# Reviewing mutations in a minibinder against a Streptomyces metalloprotease

The target is a Streptomyces metalloprotease, possibly just one domain of it: MRIEIRRTGGFTGIERRAEVDTSGRPDAGDWHTLTEQAVATAPGTPPAGVPDGFRYQITVEDQGRSRTVYCADPRLTDEQRELITRVLKEGA

The starting binder has 68 residues: QSLLQKLQKLLKYFTLVGADMGRQIQTYIDTGQMKEAKLLAKKYPISKKIHKTLIKAVKRQEKIDAAQ

The two are predicted to dock like this:
């Protein structure tokens, strides 16, 4: 499973992109659970968010299928925030 | 529109801006983006200075209005 995060907005306007490939990882099951929880409530279209706030695009590729969902500050779920933080910190 | 009302509106705006900057700095730190955290942190003291100035201006205007 491949997870891509793109963060836009913020007061700096500096965009950030990262991705994680969970294939063959010992923690792949934990990644799968977190990802499904994070994307379950996220819309397929960009929300308005707040002025100068962070906005996120989450792309999940699994078994030849691709899903793209969106979320934005300040209305991130705990699971969305955790997934975003892990991908942006650990990914490439 | 009164001067006090205008000052109160500006104070509310800069209160929200300061809180958002602090949260975004922490977000950059949590995601390992120290360069971006540092860039935003340079702007944060300016926002706090403006906020403090507005607090003082509101308090001064409240005293002026109360004396009338």
């Amino acid at each position: 499973m491949r997870i891509e995060i793109r963060r836009t907005g913020g007061f700096t306007g500096i965009e950030r992109r990262a991705e994680v490939d969970t294939s063959g990882r010992p923690d792949a099951g934990d990644w799968h659970t977190l990802t499904e929880q994070a994307v379950a409530t996220a819309p397929g279209t960009p929300p308005a968010g707040v002025p100068d706030g962070f906005r996120y695009q989450i792309t999940v590729e699994d078994q030849g299928r691709s899903r793209t969902v969106y979320c934005a500050d300040p209305r991130l779920t705990d699971e969305q925030r955790e997934l975003i933080t892990r991908v942006l910190k650990e990914g490439a | 529109q009164s001067l006090l009302q205008k000052l109160q509106k500006l104070l509310k705006y800069f209160t929200l801006v300061g809180a958002d900057m602090g949260r975004q700095i922490q977000t950059y730190i949590d995601t390992g983006q120290m360069k971006e955290a540092k860039l935003l942190a340079k702007k944060y003291p300016i926002s706090k200075k403006i906020h403090k100035t507005l607090i003082k201006a509101v308090k001064r205007q409240e005293k002026i209005d109360a004396a009338q």

The site on the target combines loop residues (G10, F11, T12, I14, V50, P51, D52, G53, D73, P74), strand residues (R7, R16, F54, Y56) and helical residues (R81, T85, L88, K89). The binder has two helices joined by a loop, and at the start it cannot be placed on the target with confidence.

All structures and effects on binding here are a prediction model's best guesses, and none is measured. Each mutant is made from the running best and compared with it. Mutated positions always belong to the binder.

## E36→P

E36 lies in the second helix and, with the complex unresolved, has no known partner. What E36→P does, basically, is reduce predicted binding. The mutant also lacks a reliable placement, so contacts offer no explanation, though proline may disturb the helix. E36 stays.

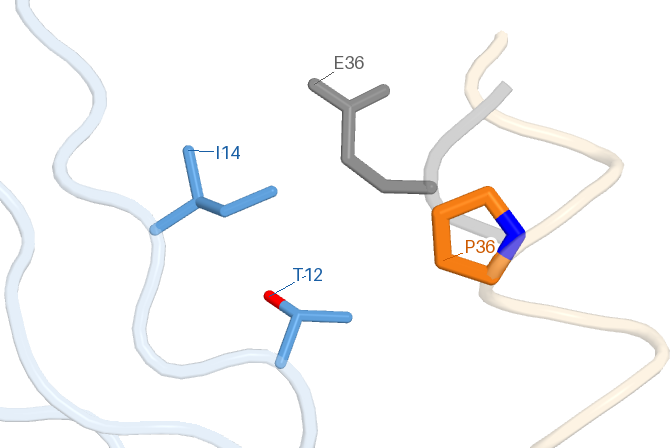
E36→P near target T12 and I14, with the old side chain in gray, the new one in orange and target residues in blue, as in all close-ups. These views use one predicted model apiece and draw its polar contacts as dashes; the text follows the consensus of the predictions, so the two can differ.

## Q33→E

Q33 sits in the binder's loop, likewise without an assignable partner. Computed against the running best, Q33→E comes out positive for binding. The binder now has a defined position, with E33 forming salt bridges to target R7 and R16. Glutamate is nearly the shape of glutamine, so its negative charge is the likely anchor. The mutation is carried forward.

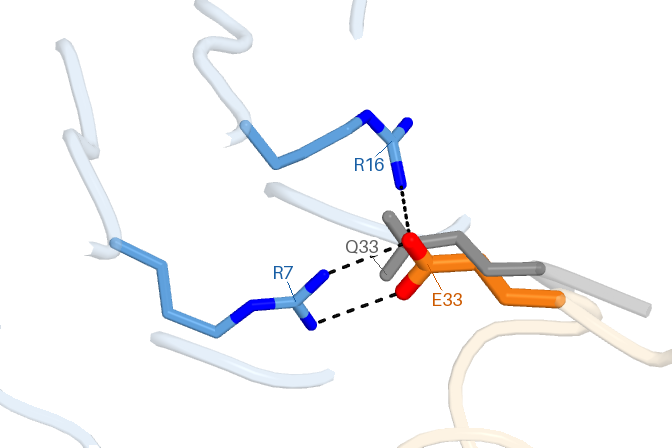
Q33→E with target R7 and R16.

## Y28→W

Y28, in the first helix, rests against target R7, T12 and F54 and hydrogen-bonds to T12. If the binder undergoes Y28→W, the complex is predicted to form far less readily. The model can no longer place the binder reliably. Tryptophan lacks the hydroxyl and is probably too broad for the space, so Y28 remains.

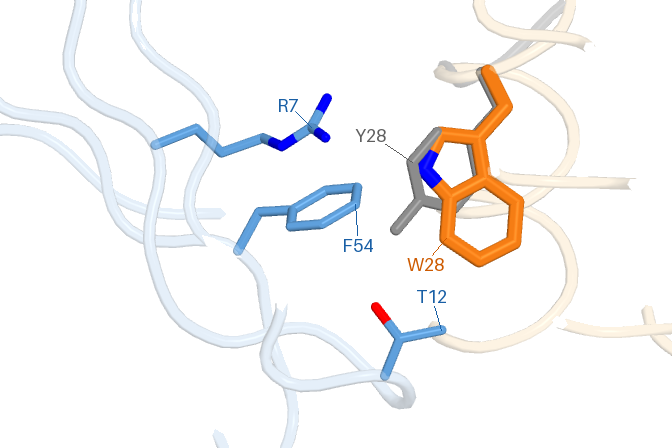
Y28→W with target R7, T12 and F54.

## V17→I and E33→R

V17, in the first helix, touches target F11, while E33 pairs with target R7 and R16. In terms of predicted binding, V17→I with E33→R makes the binder far inferior to the running best. Its placement becomes uncertain. A positive charge facing arginines is the obvious suspect, although the larger isoleucine is not tested separately. Neither mutation is kept.

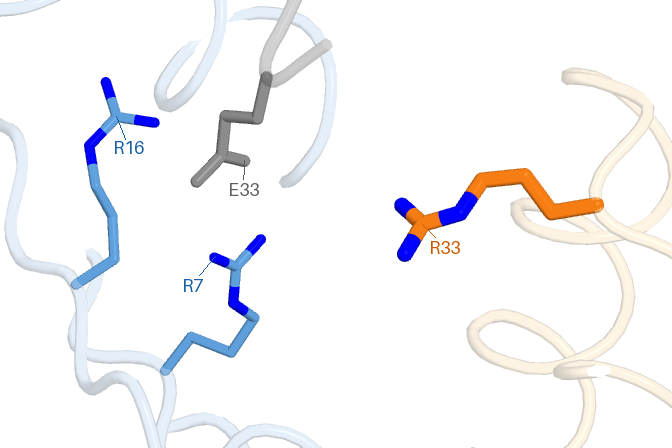
E33→R with target R7 and R16, the mutant overlaid on the earlier design's pose.

## M21→F

Here M21→F is examined, at a first-helix position that leans on target F11. Modelled binding is diminished by it, and no dependable complex emerges. Flexible methionine can presumably mold itself to the target's ring in a way that rigid phenylalanine cannot. M21 stays.

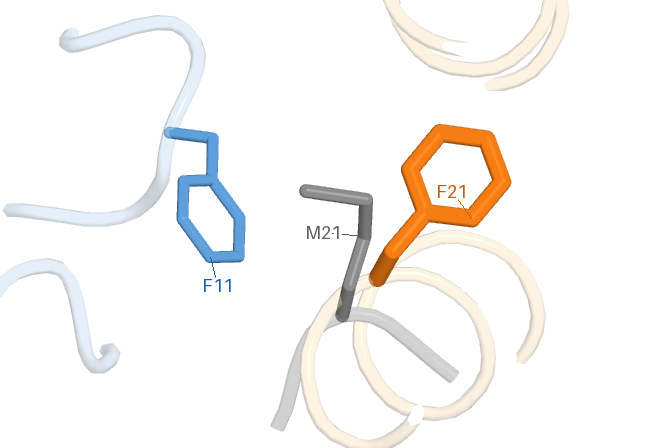
M21→F beside target F11.

## S47→V

S47, in the second helix, makes no consistent contact with the target. S47→V leaves the binder's predicted hold tighter than that of the running best. V47 has no consistent partner in this model either. Elsewhere, D20 gains contact with target F11 and E33 nestles against target R16, while R23 leaves target P74. The benefit may be indirect, perhaps through firmer packing within the binder. V47 is adopted.

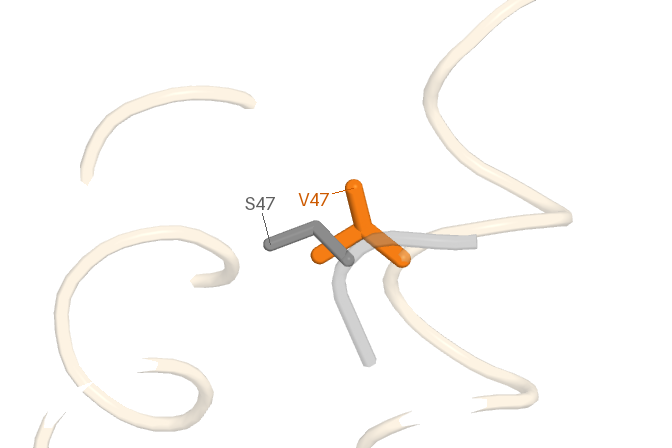
S47→V, with no target residue near enough to draw.

## D20→K

D20, in the first helix, lies against target F11. What D20→K does, basically, is leave predicted binding about as it was. K20 keeps the F11 contact, reaches target D52 and hydrogen-bonds to the backbone of target P51. These additions bring no clear gain, perhaps because ordering a long, flexible side chain has its own cost. D20 is retained.

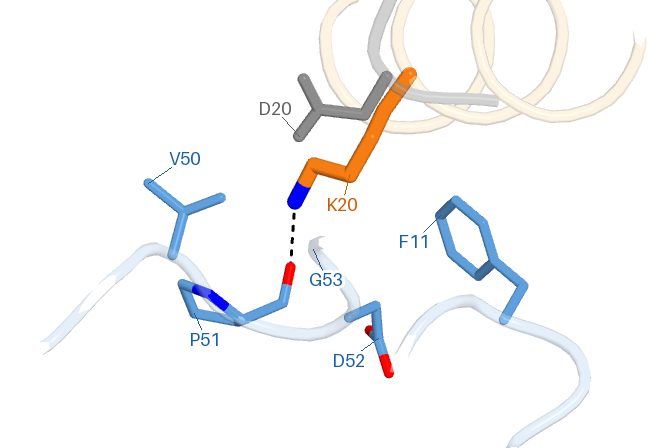
D20→K with target F11, V50, P51, D52 and G53.

## R60→K

R60 lies far along the second helix, without a regular target partner. Computed against the running best, R60→K is essentially flat for binding. K60 also stays clear of the target. E33 loses its close packing with target R16, and L39 its contact with target T12, at no evident cost. Little change is expected from a swap that preserves charge away from the interface, and R60 stays.

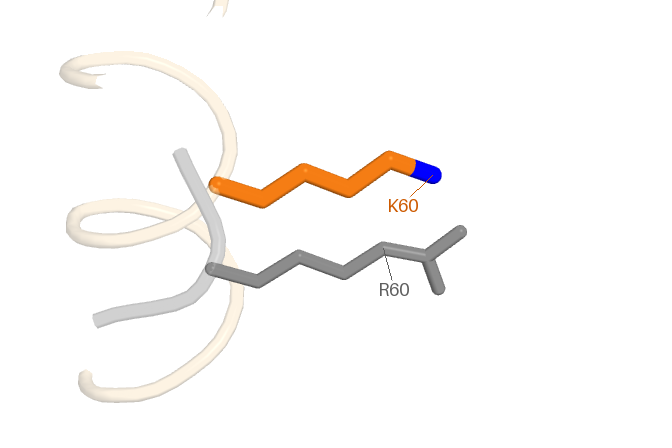
R60→K, with no target residue within drawing range.

## T31→I and L39→E

T31, late in the first helix, meets target T85 and L88, and L39 in the second helix meets target T12. With T31→I and L39→E, the complex is expected to form much less readily. The binder loses its defined position. Isoleucine may crowd the target's helix, or glutamate may be a poor neighbor for T12; the pair cannot separate these possibilities. Both are dropped.

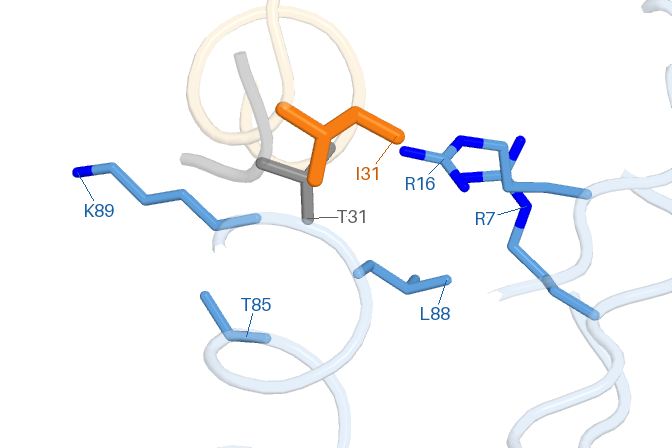
T31→I with target R7, R16, T85, L88 and K89.

## G22→P and E33→L

G22, in the first helix, has no lasting target contact, whereas E33 bridges to target R7 and R16. For binding the target, G22→P with E33→L presumably makes the binder much inferior to the running best, going by the prediction. No trustworthy arrangement is found. Leucine cannot form salt bridges, and proline could bend the helix, so either might be responsible. The mutant is set aside.

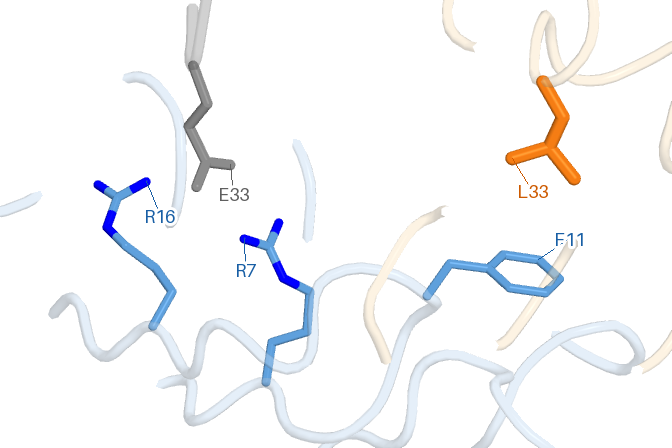
E33→L with target R7, F11 and R16, the mutant superimposed on the earlier design's pose.

## Q24→I and T31→L

Q24, in the first helix, fits against target G10, F11 and F54 and hydrogen-bonds to the backbone of target F11 and D52. T31 touches target T85 and L88. When Q24→I and T31→L are examined together, predicted binding is greatly diminished and the binder's position is left unresolved. Isoleucine cannot supply the amide's hydrogen bonds, and leucine adds bulk at 31. Either could matter, and neither is kept.

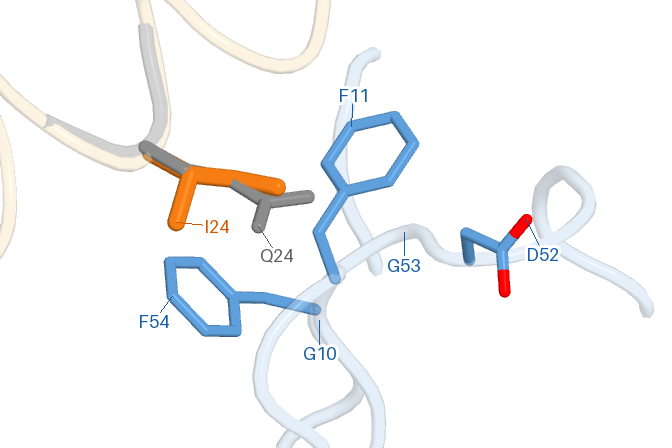
Q24→I with target G10, F11, D52, G53 and F54, the mutant placed in the earlier design's pose.

## Q24→F

This mutant changes only Q24, with its backbone hydrogen bonds to target F11 and D52. Q24→F leaves the modelled hold far looser, again without a credible placement. Position 24 is thus sensitive on its own. Both hydrophobic replacements would leave the target's backbone groups without their polar partner, which probably outweighs any extra nonpolar contact. Q24 stays.

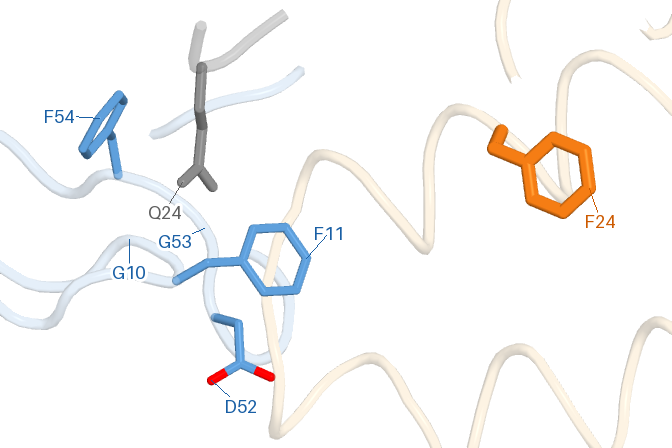
Q24→F with target G10, F11, D52, G53 and F54, the mutant overlaid on the earlier design's pose.

## G18→A and G22→P

Neither of these first-helix glycines touches the target consistently. What G18→A with G22→P does, basically, is boost predicted binding. The new residues also stay off the target, but the interface shifts. Y13 now lies against target P51 and D52 and hydrogen-bonds to D52. D20 and Q24 lose their packing with target F11, and Y28 its packing with target T12.

Replacing flexible glycines may stiffen or reshape the helix, though neither mutation can take the credit alone. Proline is evidently tolerated here, which points toward E33→L as the earlier problem. Both mutations are carried forward.

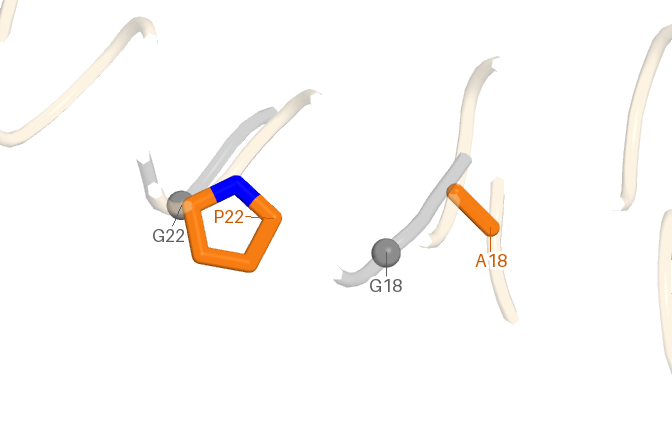
G18→A and G22→P, with no target residue close enough to show.

## R23→L and T31→E

R23, in the first helix, contacts target D73 and P74 but lies near the like-charged target R81. T31 rests on target T85 and L88. Computed against the running best, R23→L with T31→E is strongly negative for binding.

L23 falls out of contact. E31 forms salt bridges with target R7 and R16, while E33 loses its bridge to R7 and Y28 its contact there. The glutamates seem to compete for the same arginines, though losing R23's contacts could matter as much. Both mutations are discarded.

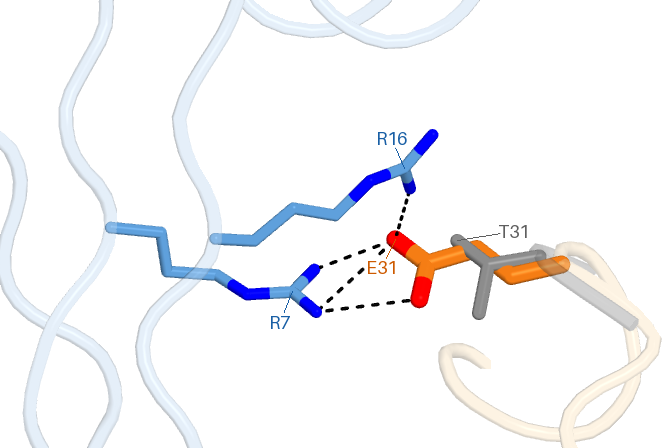
T31→E with target R7 and R16, the old binder overlaid on the new pose.

## Y13→Q and L16→V

In the first helix, Y13 engages target P51 and D52, and L16 also touches target P51. If the binder undergoes Y13→Q and L16→V, its complex is predicted to form less readily. Q13 has no stable partner and V16 only grazes target V50. L40 and K43 also lose target F11. The smaller side chains probably cover this target loop less well, so Y13 and L16 remain.

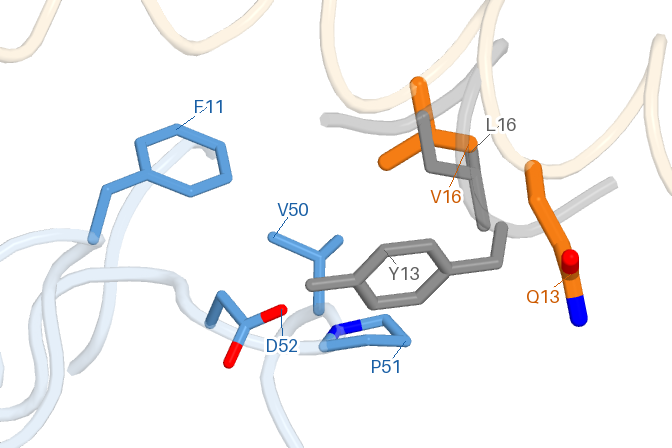
Y13→Q and L16→V with target F11, V50, P51 and D52.

## T27→V and L39→D

T27, in the first helix, sits against target F54, and L39 by now only brushes target T12. In terms of predicted binding, T27→V with L39→D makes the binder superior to the running best. V27 keeps the F54 contact, while D39 has no persistent partner.

Valine replaces threonine's hydroxyl with a methyl group, plausibly a better match for an aromatic ring, but its share is not isolated. That an acid is tolerated at 39 also hints that T31→I was the trouble in the mutant containing L39→E. Both new mutations are adopted.

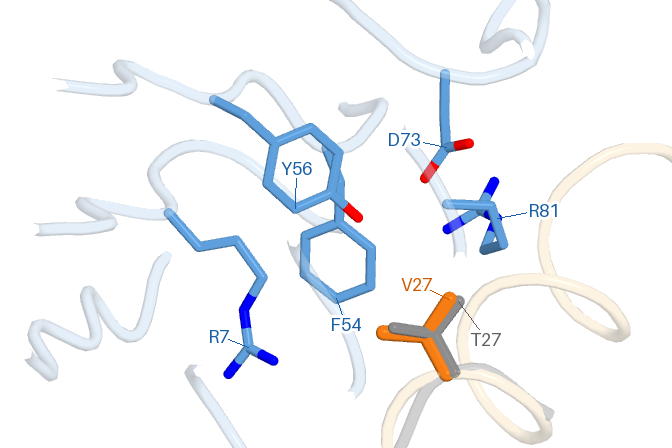
T27→V with target R7, F54, Y56, D73 and R81.

## E33→S and V47→W

E33 bridges to target R7 and R16, and V47 now touches target F11. Examined together, E33→S and V47→W sharply diminish computed binding. S33 still hydrogen-bonds to the arginines, but W47 has no settled contact, and Y13 and L16 leave target P51. A new salt bridge from R23 to target D73 does not compensate. Neutral serine is probably a weaker anchor, and tryptophan may be too large for its place. Neither is kept.

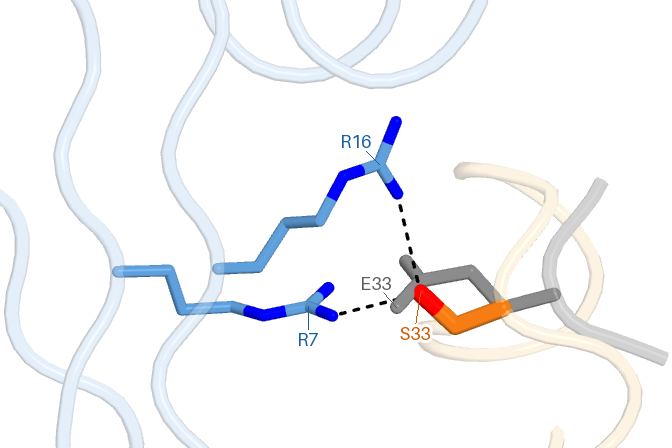
E33→S with target R7 and R16.

## L16→F and Y28→F

L16 touches target P51, while Y28 lies against target R7 and F54 and hydrogen-bonds to target T12. L16→F with Y28→F leaves the predicted hold looser than that of the running best. F16 reaches target V50 and P51, and F28 contacts target R7, T12 and F54 without the hydrogen bond. Y13 loses its packing against target P51 and D52. The missing hydroxyl, displacement of Y13 by F16, or both may explain the decline. L16 and Y28 stay.

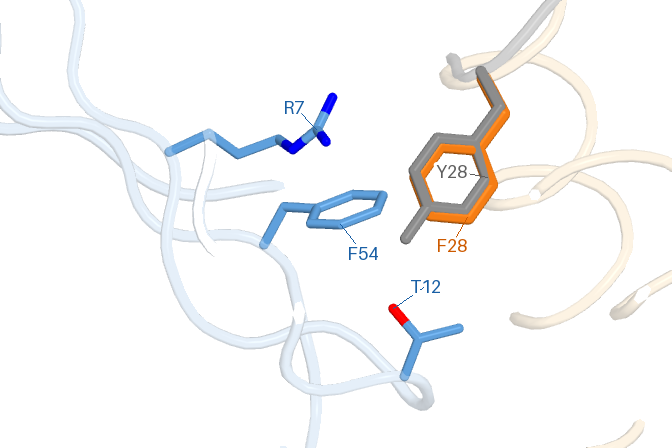
Y28→F with target R7, T12 and F54.

## The resulting design

The best design overall carries G18→A, G22→P, T27→V, Q33→E, L39→D and S47→V. It is predicted to bind far better than the start, with a confidently modelled interface.

Its sequence is: QSLLQKLQKLLKYFTLVAADMPRQIQVYIDTGEMKEAKDLAKKYPIVKKIHKTLIKAVKRQEKIDAAQ

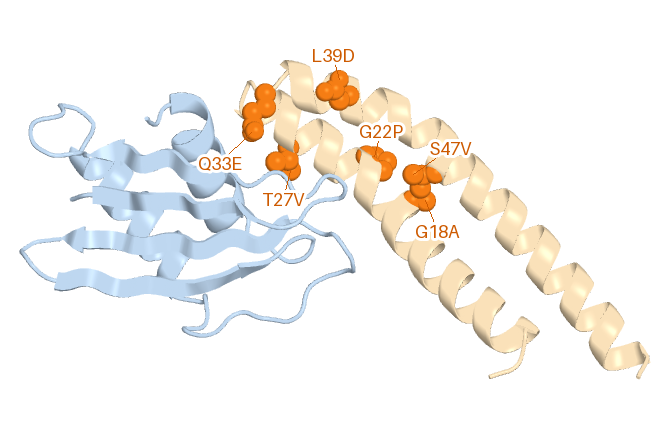
The whole final complex, with the target in pale blue, the binder in pale orange and side chains that differ from the start as orange spheres.

## What this target wants

The predictions favor an acidic residue at binder position 33, facing target R7 and R16. Every mutant that removes this glutamate fares much worse, though each carries a second mutation. They also favor glutamine at 24, bonded to the backbone of target F11 and D52, and tyrosine at 28, lying against target R7 and F54 with a hydrogen bond to T12.

Around these polar anchors, the models favor nonpolar surfaces of moderate size. Binder V17, M21, L40, K43 and V47 gather around target F11, and V27 meets target F54. Y13 and L16 cover target P51, R23 reaches target D73 and P74, and a small threonine at 31 meets target L88. Positions away from the target count too, since replacing the glycines at 18 and 22 together improves predicted binding.

The predictions argue against hydrophobic residues at 24, bulky rings at 21, tryptophan at 28 and proline at 36. Less certainly, because the evidence comes from paired mutations, they disfavor larger or acidic residues at 31, tryptophan at 47 and smaller side chains at 13 and 16. New contacts alone, such as those of K20 or E31, do not ensure a predicted gain, and the favored designs keep the existing anchors in place.